# Interface edits in a nanobody against UPF0102 protein ENQ61_04885

Target, from Chloroflexota: MANTKSTKHTPNKHHTGQRGETAAAAYLQANGYTIVGMNWRCKVGEIDIIARAADGLYVFVEVRTRESIDTAFESVTPHKREKMIRAAYAYADIHPDADENWRIDVIAVVLTLDQPIIQHVQDALDW

Starting nanobody (VHH): DVQLQASGGGSVQAGGSLRLSCVASQNLFSKWSLGWYRQVPGSQRERVALIIKDLILYAGSVEGRFTISRDNAKNSIYLQMNNLKPEDSAVYYCRARYRSSYWGQGTQVTVSS

Modelled complex:
């Protein structure tokens, strides 16, 4: 209390990204997904969340945390899409059970003082 | 649902060329991932080449030597393989993927020294 000032506070990108990914993971779990892994990395890219839907489908999730839903989706550039595709195939190359059936989703997150605002786009390769 | 028929394999000497073809039983949408994989007995299948929309990916070991292409009017994809090496010897499979995968029968490629 005494050490807190009324100055504007902007969390650094790392902490904001972690909070966004945590919110997205909680959203997925509340919607019947099982989290298989987070922050999976390879030489060609990264997967923020690896989840399984209730029917066993692997879902590779890109989380975009921004000040609005629109800016979050706008941040998924053609270059980002290519990296998402490259990372998905890299994962599938070494995980045969995932390679059988998977999709890529995008989750937009807006962090608020209360509940995060989330929009989940399934099969995001269509964009 | 999608049936794929691969062909064009055969035996060639090192340095030679082959062209593989894969015909699909129906139209493939622009969103489908189309690719060629290869497998040596006792090993996992290795991704060789992939095309999805305007994105093309090659395994490092074949880049510059192999070319994947498609002809949507003929429901076909191709793999042009130039400057073949003995280590390219394998059974080659075509794959069409939109969430789930459909695989062609293999076609054998044998490259002798």
């Amino acid at each position: 209390m005494a050490n807190t000032k009324s100055t504007k506070h902007t969390p650094n990108k790392h902490h904001t990204g972690q909070r966004g990914e945590t919110a997205a993971a909680a959203y997925l779990q509340a919607n019947g997904y099982t989290i298989v892994g987070m922050n999976w990395r390879c030489k060609v890219g990264e997967i923020d969340i690896i989840a399984r839907a209730a029917d066993g489908l692997y879902v590779f999730v890109e989380v975009r945390t921004r000040e609005s839903i629109d800016t979050a989706f706008e941040s998924v550039t053609p270059h980002k899409r290519e990296k998402m595709i490259r990372a998905a195939y890299a994962y599938a190359d070494i995980h045969p059970d995932a390679d059988e059936n998977w999709r890529i989703d995008v989750i937009a997150v807006v962090l608020t003082l209360d509940q995060p605002i989330i929009q989940h786009v399934q099969d995001a390769l269509d964009w | 649902d999608v049936q794929l028929q691969a062909s064009g394999g055969g035996s060639v000497q090192a340095g030679g060329s082959l062209r593989l073809s894969c015909v699909a039983s129906q139209n493939l949408f622009s969103k489908w991932s189309l690719g060629w994989y290869r497998q040596v007995p006792g090993s996992q299948r290795e991704r060789v080449a992939l095309i999805i929309k305007d994105l093309i990916l090659y395994a490092g070991s074949v880049e510059g030597r192999f070319t994947i292409s498609r002809d949507n009017a003929k429901n076909s994809i191709y793999l042009q393989m130039n400057n073949l090496k003995p280590e390219d010897s394998a059974v080659y499979y075509c794959r069409a993927r939109y969430r789930s995968s459909y695989w062609g029968q293999g076609t054998q490629v044998t490259v002798s020294s």

The target site comprised a helical face (E82, I85, R86, Y89, A90, D93, P96, D99), strand residues (L57, W102, R103) and loops (E100, N101, D123, D126, W127). Below, the target's residues are marked "target", and all others are the nanobody's. Numbering is sequential along each chain, not by an antibody scheme. All structures and binding effects were computed, so experiments might show otherwise.

## Mutant 1: R97->K + Y98->N

In CDR3 of the starting design, R97 lay against target W102 and hydrogen-bonded to its backbone, while Y98 grazed target D126. The pair gave a predicted gain in affinity and became the current lead. K97 kept both interactions, N98 brushed target W102, and S101 gained a hydrogen bond to the target E100 backbone. The loop may have settled more favorably, though neither edit was isolated.

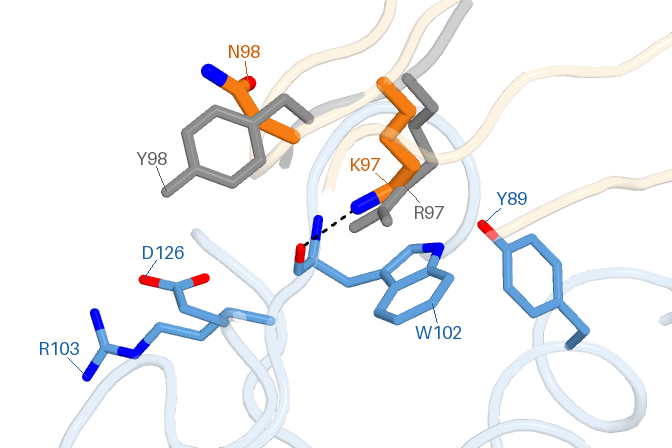
R97->K + Y98->N near target Y89, W102, R103 and D126, with old side chains gray, new ones orange and target residues blue. In every panel, a dashed line is a polar contact in that particular model; the description keeps to bonds found in a majority of the models.

## Mutant 2: S33->K + K97->T

S33 in CDR1 hydrogen-bonded to target Y89, and K97 held target W102. This mutant was predicted to bind far worse. The pose shifted: K33 reached target E100 and W102, T97 met target E100, and R95 and R99 lost their hydrogen bonds to the target backbone. Lengthening one side chain while shortening the other probably displaced CDR3.

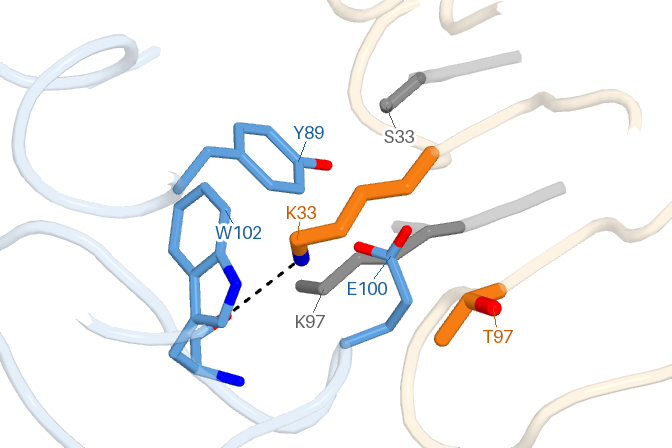
S33->K + K97->T with target Y89, E100 and W102.

## Mutant 3: S33->H + L57->M

S33 bonded to target Y89, and L57 in CDR2 rested on target R86. These edits were expected to enhance affinity and were carried into the current lead. M57 kept the leucine's contact, while H33 both hydrogen-bonded to and lay against target Y89. Histidine's polar ring plausibly suits tyrosine on both counts, although methionine may also have contributed.

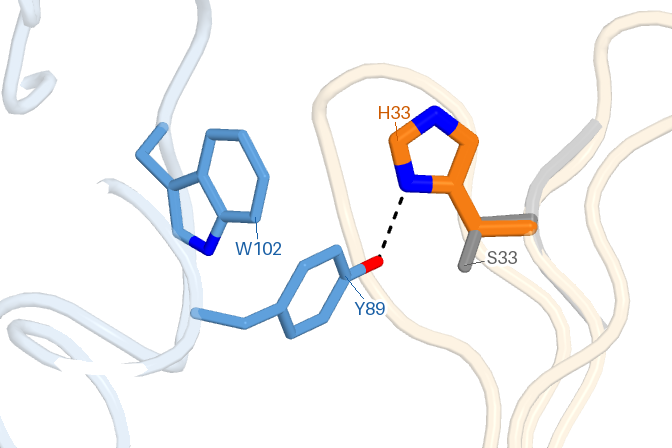
S33->H with target Y89 and W102.

## Mutant 4: L50->M + S100->N

L50 in CDR2 sat against target Y89, and S100 in CDR3 hydrogen-bonded to target N101. Predicted affinity was essentially unchanged, and neither edit was kept. M50 preserved the nonpolar contact, whereas N100 only skimmed target N101. The serine's bond may have been dispensable, or offset by a new salt bridge from K31 to target D126.

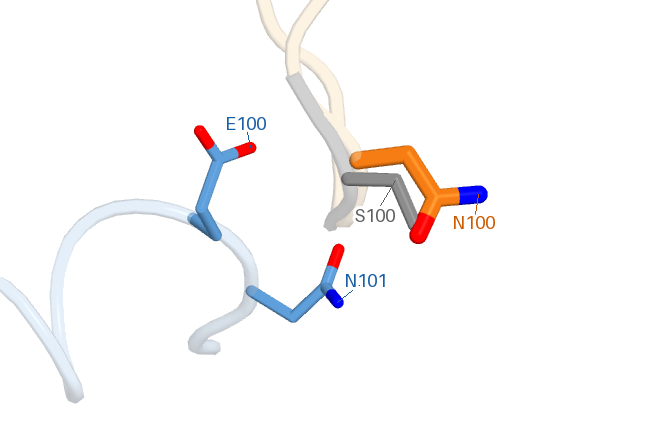
S100->N with target E100 and N101.

## Mutant 5: H33->P + K97->R

H33 engaged target Y89, and K97 bonded to the target W102 backbone. The result was a predicted loss. R97 kept the lysine's contacts, but P33 scarcely reached the tyrosine, and R99 and S100 lost hydrogen bonds to target W102 and N101, respectively. Proline's inability to donate a hydrogen bond was one likely cause.

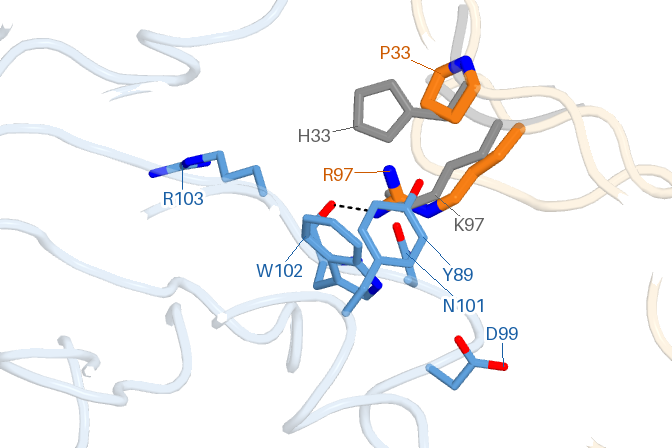
H33->P + K97->R with target Y89, N101 and W102.

## Mutant 6: L50->Y + I52->F

In CDR2, L50 contacted target Y89 and I52 contacted target W127. The mutant was predicted to bind worse. Both new rings met target I85, and Y50 retained target Y89, but H33 lost its hold on that tyrosine. The added bulk probably crowded the histidine out.

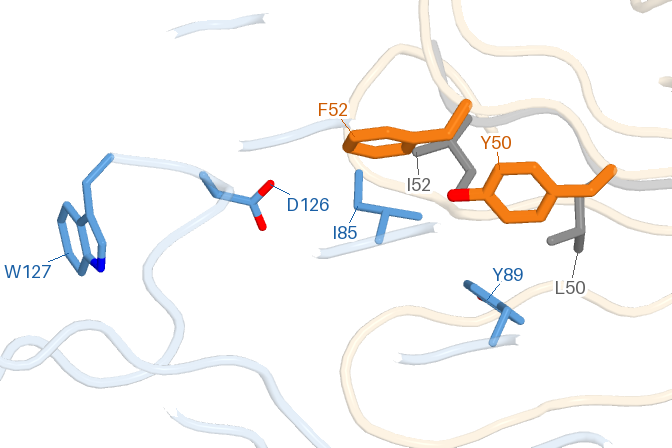
L50->Y + I52->F with target I85, Y89 and W127.

## Mutant 7: I56->T + S100->N

I56 in CDR2 lightly touched target R86, and S100 bonded to target N101. Predicted binding stayed about level, leaving the current lead in place. T56 remained peripheral, and N100 merely brushed target E100 and N101. Although framework Q44 also lost its bond to the target D93 backbone, both edited positions appeared tolerant.

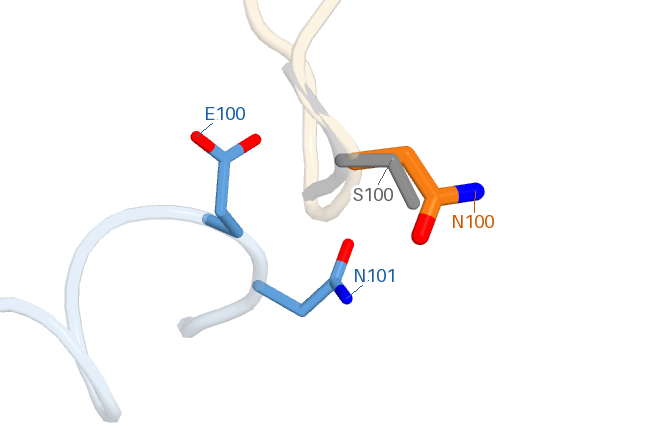
S100->N beside target E100 and N101.

## Mutant 8: W32->Y + I56->T

W32 in CDR1 had no consistent target contact, and I56 grazed target R86. No appreciable change in affinity was predicted, and the pair was not retained. Y32 brushed target W127 and H33 came to rest against it, while T56 stayed marginal. Both edited side chains probably lay too far out to matter much.

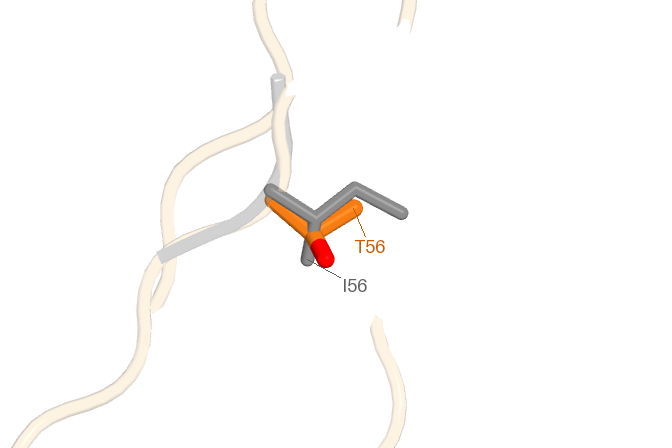
I56->T, with no target residue close enough to be drawn.

## Mutant 9: I52->V + D54->S

I52 leaned on target W127, while D54 in CDR2 made no lasting contact. The mutant was predicted to bind about as well as the current lead, which stood. V52 met target I85 instead, S54 remained unengaged, and L55 lost target E82. One nonpolar contact seemingly substituted for another.

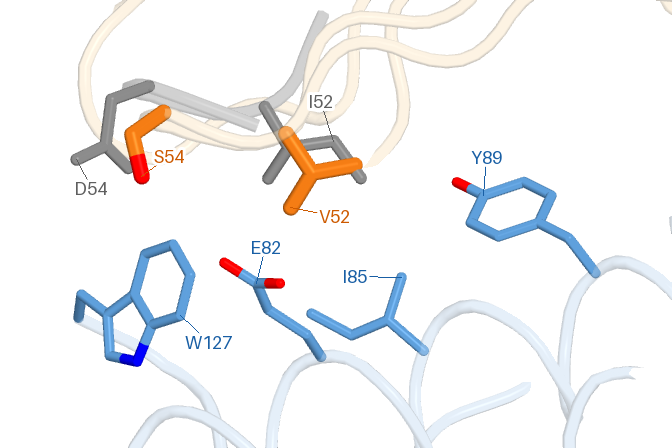
I52->V + D54->S with target E82, I85 and W127.

## Mutant 10: H33->P + K97->R + S100->N

H33, K97 and S100 hydrogen-bonded to target Y89, W102 and N101, respectively. Replacing them was expected to reduce affinity. As in mutant 5, P33 hardly touched the tyrosine and R99 lost its backbone pairing with target W102. Adding N100 did not rescue the other edits, presumably because it restored neither interaction.

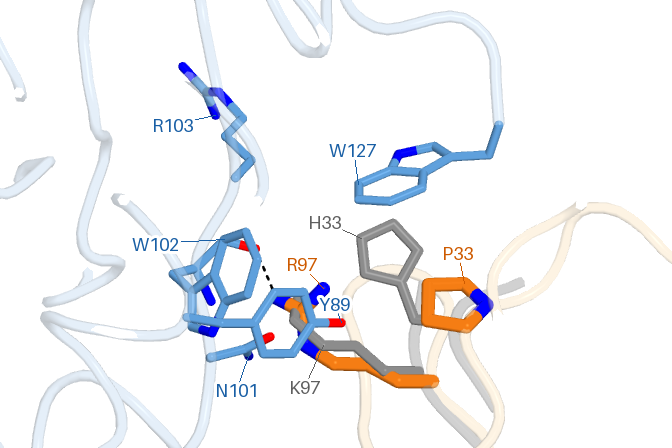
H33->P + K97->R near target Y89, W102 and R103.

## Mutant 11: L50->H + R99->M

L50 contacted target Y89. R99 in CDR3 paired backbones with target W102, lay along the like-charged target R103 and formed a salt bridge with target D123. A loss of affinity was predicted. H50 still met the tyrosine, and M99 kept the backbone bond and packing but not the salt bridge. Losing that bridge may have outweighed any relief from repulsion, or a polar ring may have suited position 50 poorly.

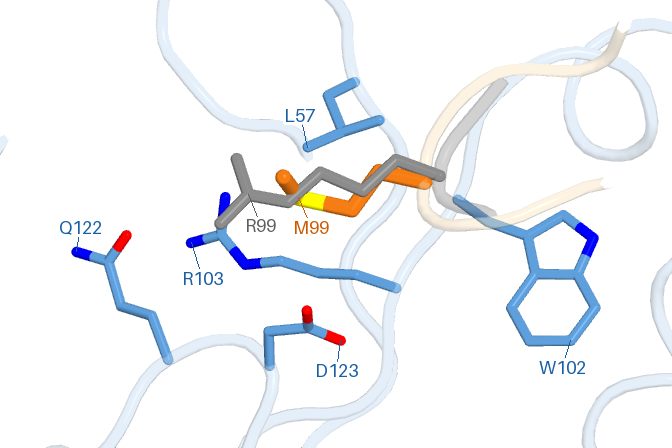
R99->M with target W102, R103 and D123.

## Mutant 12: H33->R + I52->A

H33 held target Y89, and I52 touched target W127. The predicted loss was large. R33 made only glancing contact with target Y89, W102 and L125, and A52 met target I85. A long, charged side chain apparently could not replace the compact ring, and shrinking position 52 may have added to the cost.

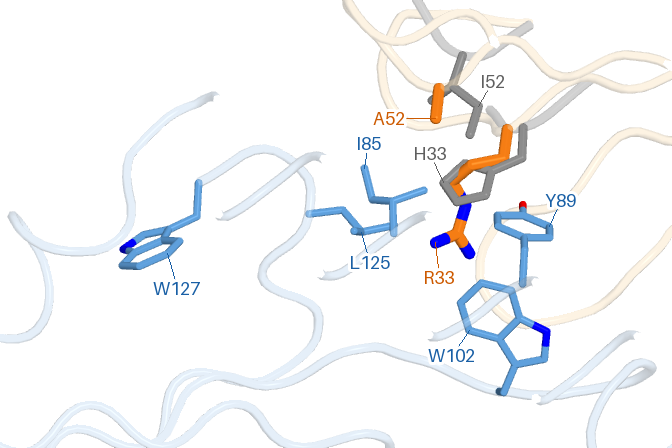
H33->R + I52->A with target I85, Y89, W102 and W127.

## Mutant 13: L55->I + R99->A + S101->D

L55 in CDR2 covered target E82 and I85, R99 engaged target W102, R103 and D123, and S101 skimmed target D99, E100 and N101. This combination was predicted to bind worse. I55 retained only target E82, and A99 lost both the salt bridge and the backbone bond. D101 also placed a negative charge near acidic target D99 and E100, so each edit could have contributed.

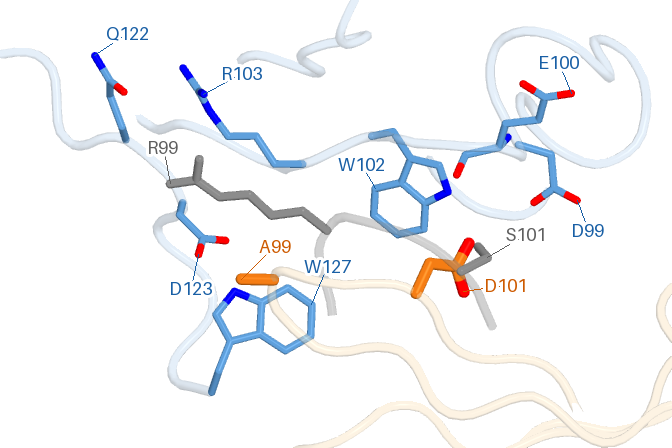
R99->A + S101->D with target D99, E100, W102, R103 and D123.

## Mutant 14: W32->Y + L55->F + S100->N

W32 had no stable contact, L55 lay on target E82 and I85, and S100 bonded to target N101. The edits were expected to enhance affinity, and this mutant became the current lead. F55 spanned target E82, I85 and R86. H33, K97 and N98 closed against target W127, and K97 exchanged its backbone partner from target W102 to E100. Because the other two edits had appeared in neutral mutants, the broader phenylalanine was the likeliest contributor, though it was not tested alone.

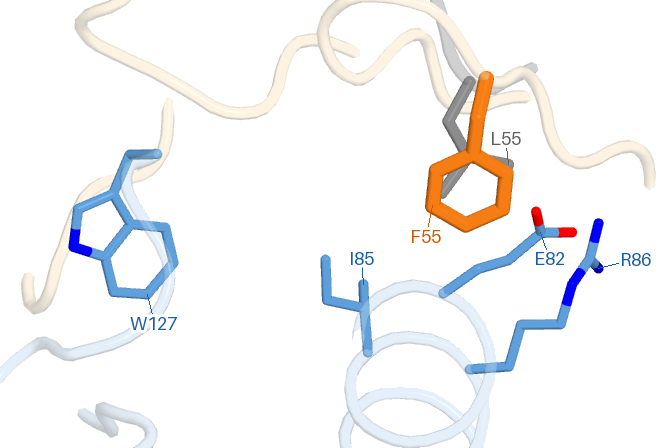
L55->F with target E82, I85 and R86.

## Mutant 15: F55->L + K97->A

F55 spanned the target helix, while K97 bonded to the target E100 backbone and contacted target W102 and W127. Predicted affinity fell sharply. L55 missed target E82, A97 lost steady contact, and R95, R99 and S101 lost hydrogen bonds to the target backbone. Since earlier leads had carried leucine, the size of the drop suggested that a long side chain at 97 braced CDR3.

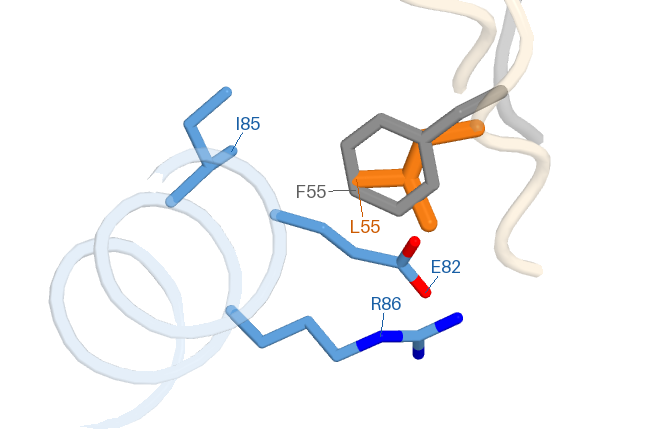
F55->L with target E82, I85 and R86.

## Mutant 16: H33->L + R99->W

H33 bonded to target Y89 and touched target W127, and R99 formed the salt bridge with target D123. The pair was expected to reduce affinity greatly. L33 lay against target Y89 and W102, and W99 kept the backbone bond and contacts with target R103 and D123. Nonpolar bulk apparently could not compensate for the lost hydrogen bond and salt bridge.

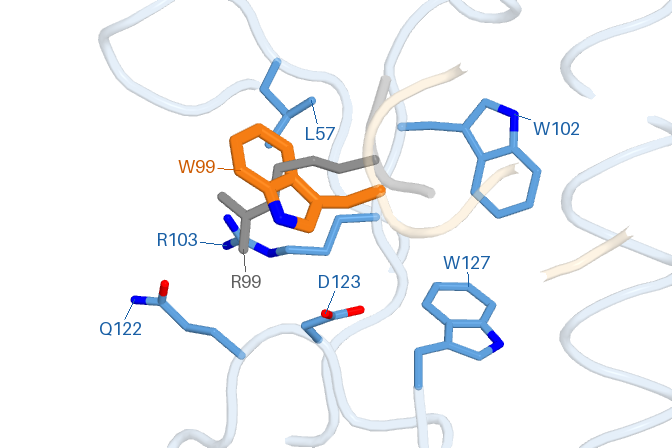
R99->W with target W102, R103 and D123.

## Mutant 17: S30->T + F55->Y + R95->L

S30 in CDR1 brushed target W127, and F55 covered target E82, I85 and R86. R95 in CDR3 held target D99 by a salt bridge and a bond to its backbone. The mutant was predicted to bind much worse. T30 stayed marginal, Y55 gained a hydrogen bond to target R86 but left target I85, and L95 had no persistent contact. Removing the charged anchor was probably the main cost.

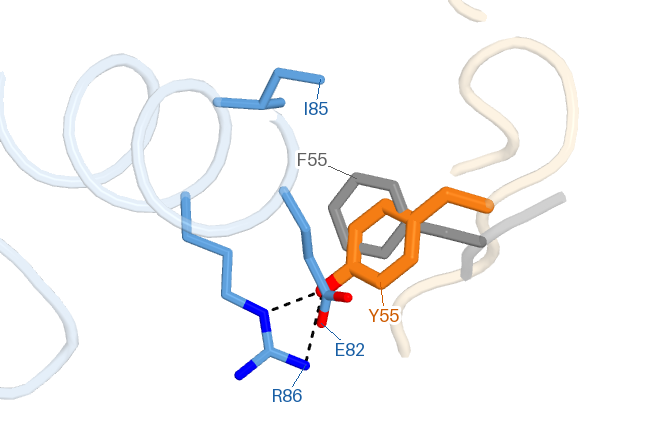
F55->Y with target E82, I85 and R86.

## Mutant 18: F55->D + M57->N + S101->T

F55 and M57 rested on the target helix, sharing target R86, while S101 lay against target E100 and bonded to its backbone. A predicted loss followed. D55 sat near the like-charged target E82, N57 disengaged, and R99 lost its backbone bond. New bonds from T101 and K97 to target N101 seemingly could not repay the lost helix coverage.

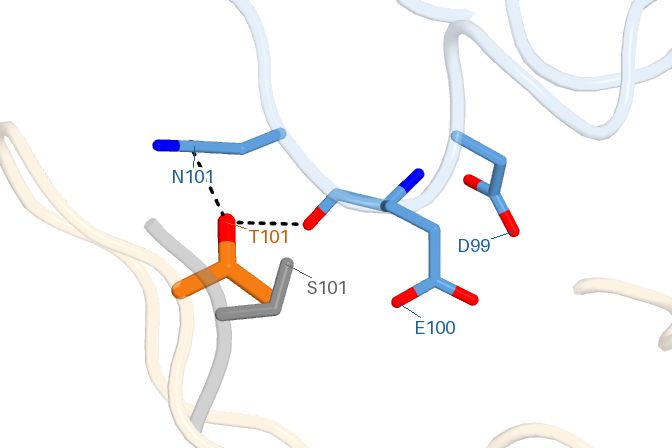
S101->T with target D99, E100 and N101.

## Mutant 19: F55->H + N98->W + R99->K

F55 covered the target helix, N98 touched target W127, and R99 engaged target W102, R103 and D123. These edits brought a large predicted loss. H55 reached only target E82, W98 found no steady partner, and K99 touched target D123 without the salt bridge or backbone bond. Positive charge alone seemed insufficient at 99, although the other lost contacts confounded the comparison.

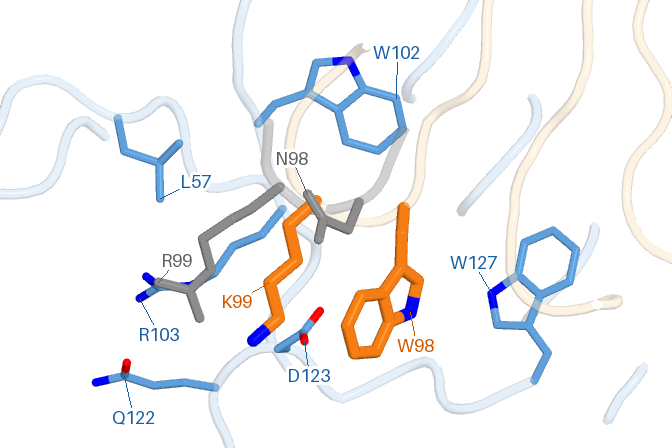
N98->W + R99->K with target W102, R103, D123 and W127.

## Final design and target preferences

Mutant 14 was the best overall, with a confidently modelled interface and far better predicted binding than the start. It carried W32->Y + S33->H + L55->F + L57->M + R97->K + Y98->N + S100->N.

Final sequence: DVQLQASGGGSVQAGGSLRLSCVASQNLFSKYHLGWYRQVPGSQRERVALIIKDFIMYAGSVEGRFTISRDNAKNSIYLQMNNLKPEDSAVYYCRAKNRNSYWGQGTQVTVSS

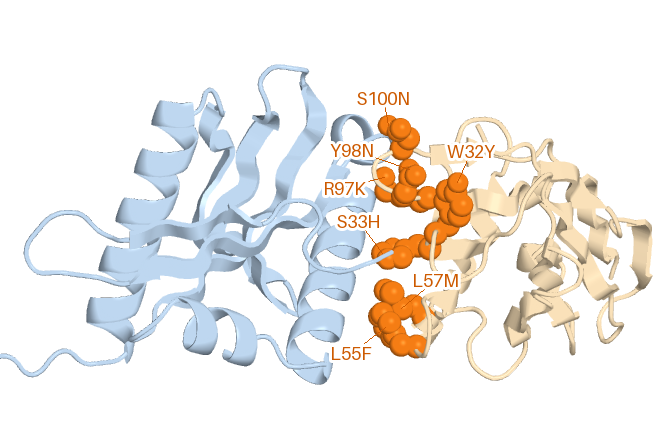
The final complex, with the target pale blue, the nanobody pale orange and side chains differing from the start as orange spheres.

With the caveat that edits were always tested in combination, the predictions favored nonpolar coverage of the target helix: phenylalanine at 55 across target E82, I85 and R86, with methionine at 57 beside it. Target Y89 was best served by histidine at 33, which offered both a ring and a hydrogen bond, and by leucine or methionine at 50.

The target's acidic residues favored basic partners: R95 for target D99, R99 for target D123, and the unedited R47 and K53 for target D93 and D126. CDR3 appeared to need the long K97 against target W102 and W127, along with backbone pairing from R99 to target W102 and from S101 to target E100. Positions 32, 54, 56 and 100 tolerated the modest edits tried.

The predictions disfavored designs that shortened 97, replaced arginine at 95 or 99, lost the hydrogen bond at 33, crowded 50 and 52 with rings, or put smaller or more polar side chains in place of F55, including an acid beside target E82.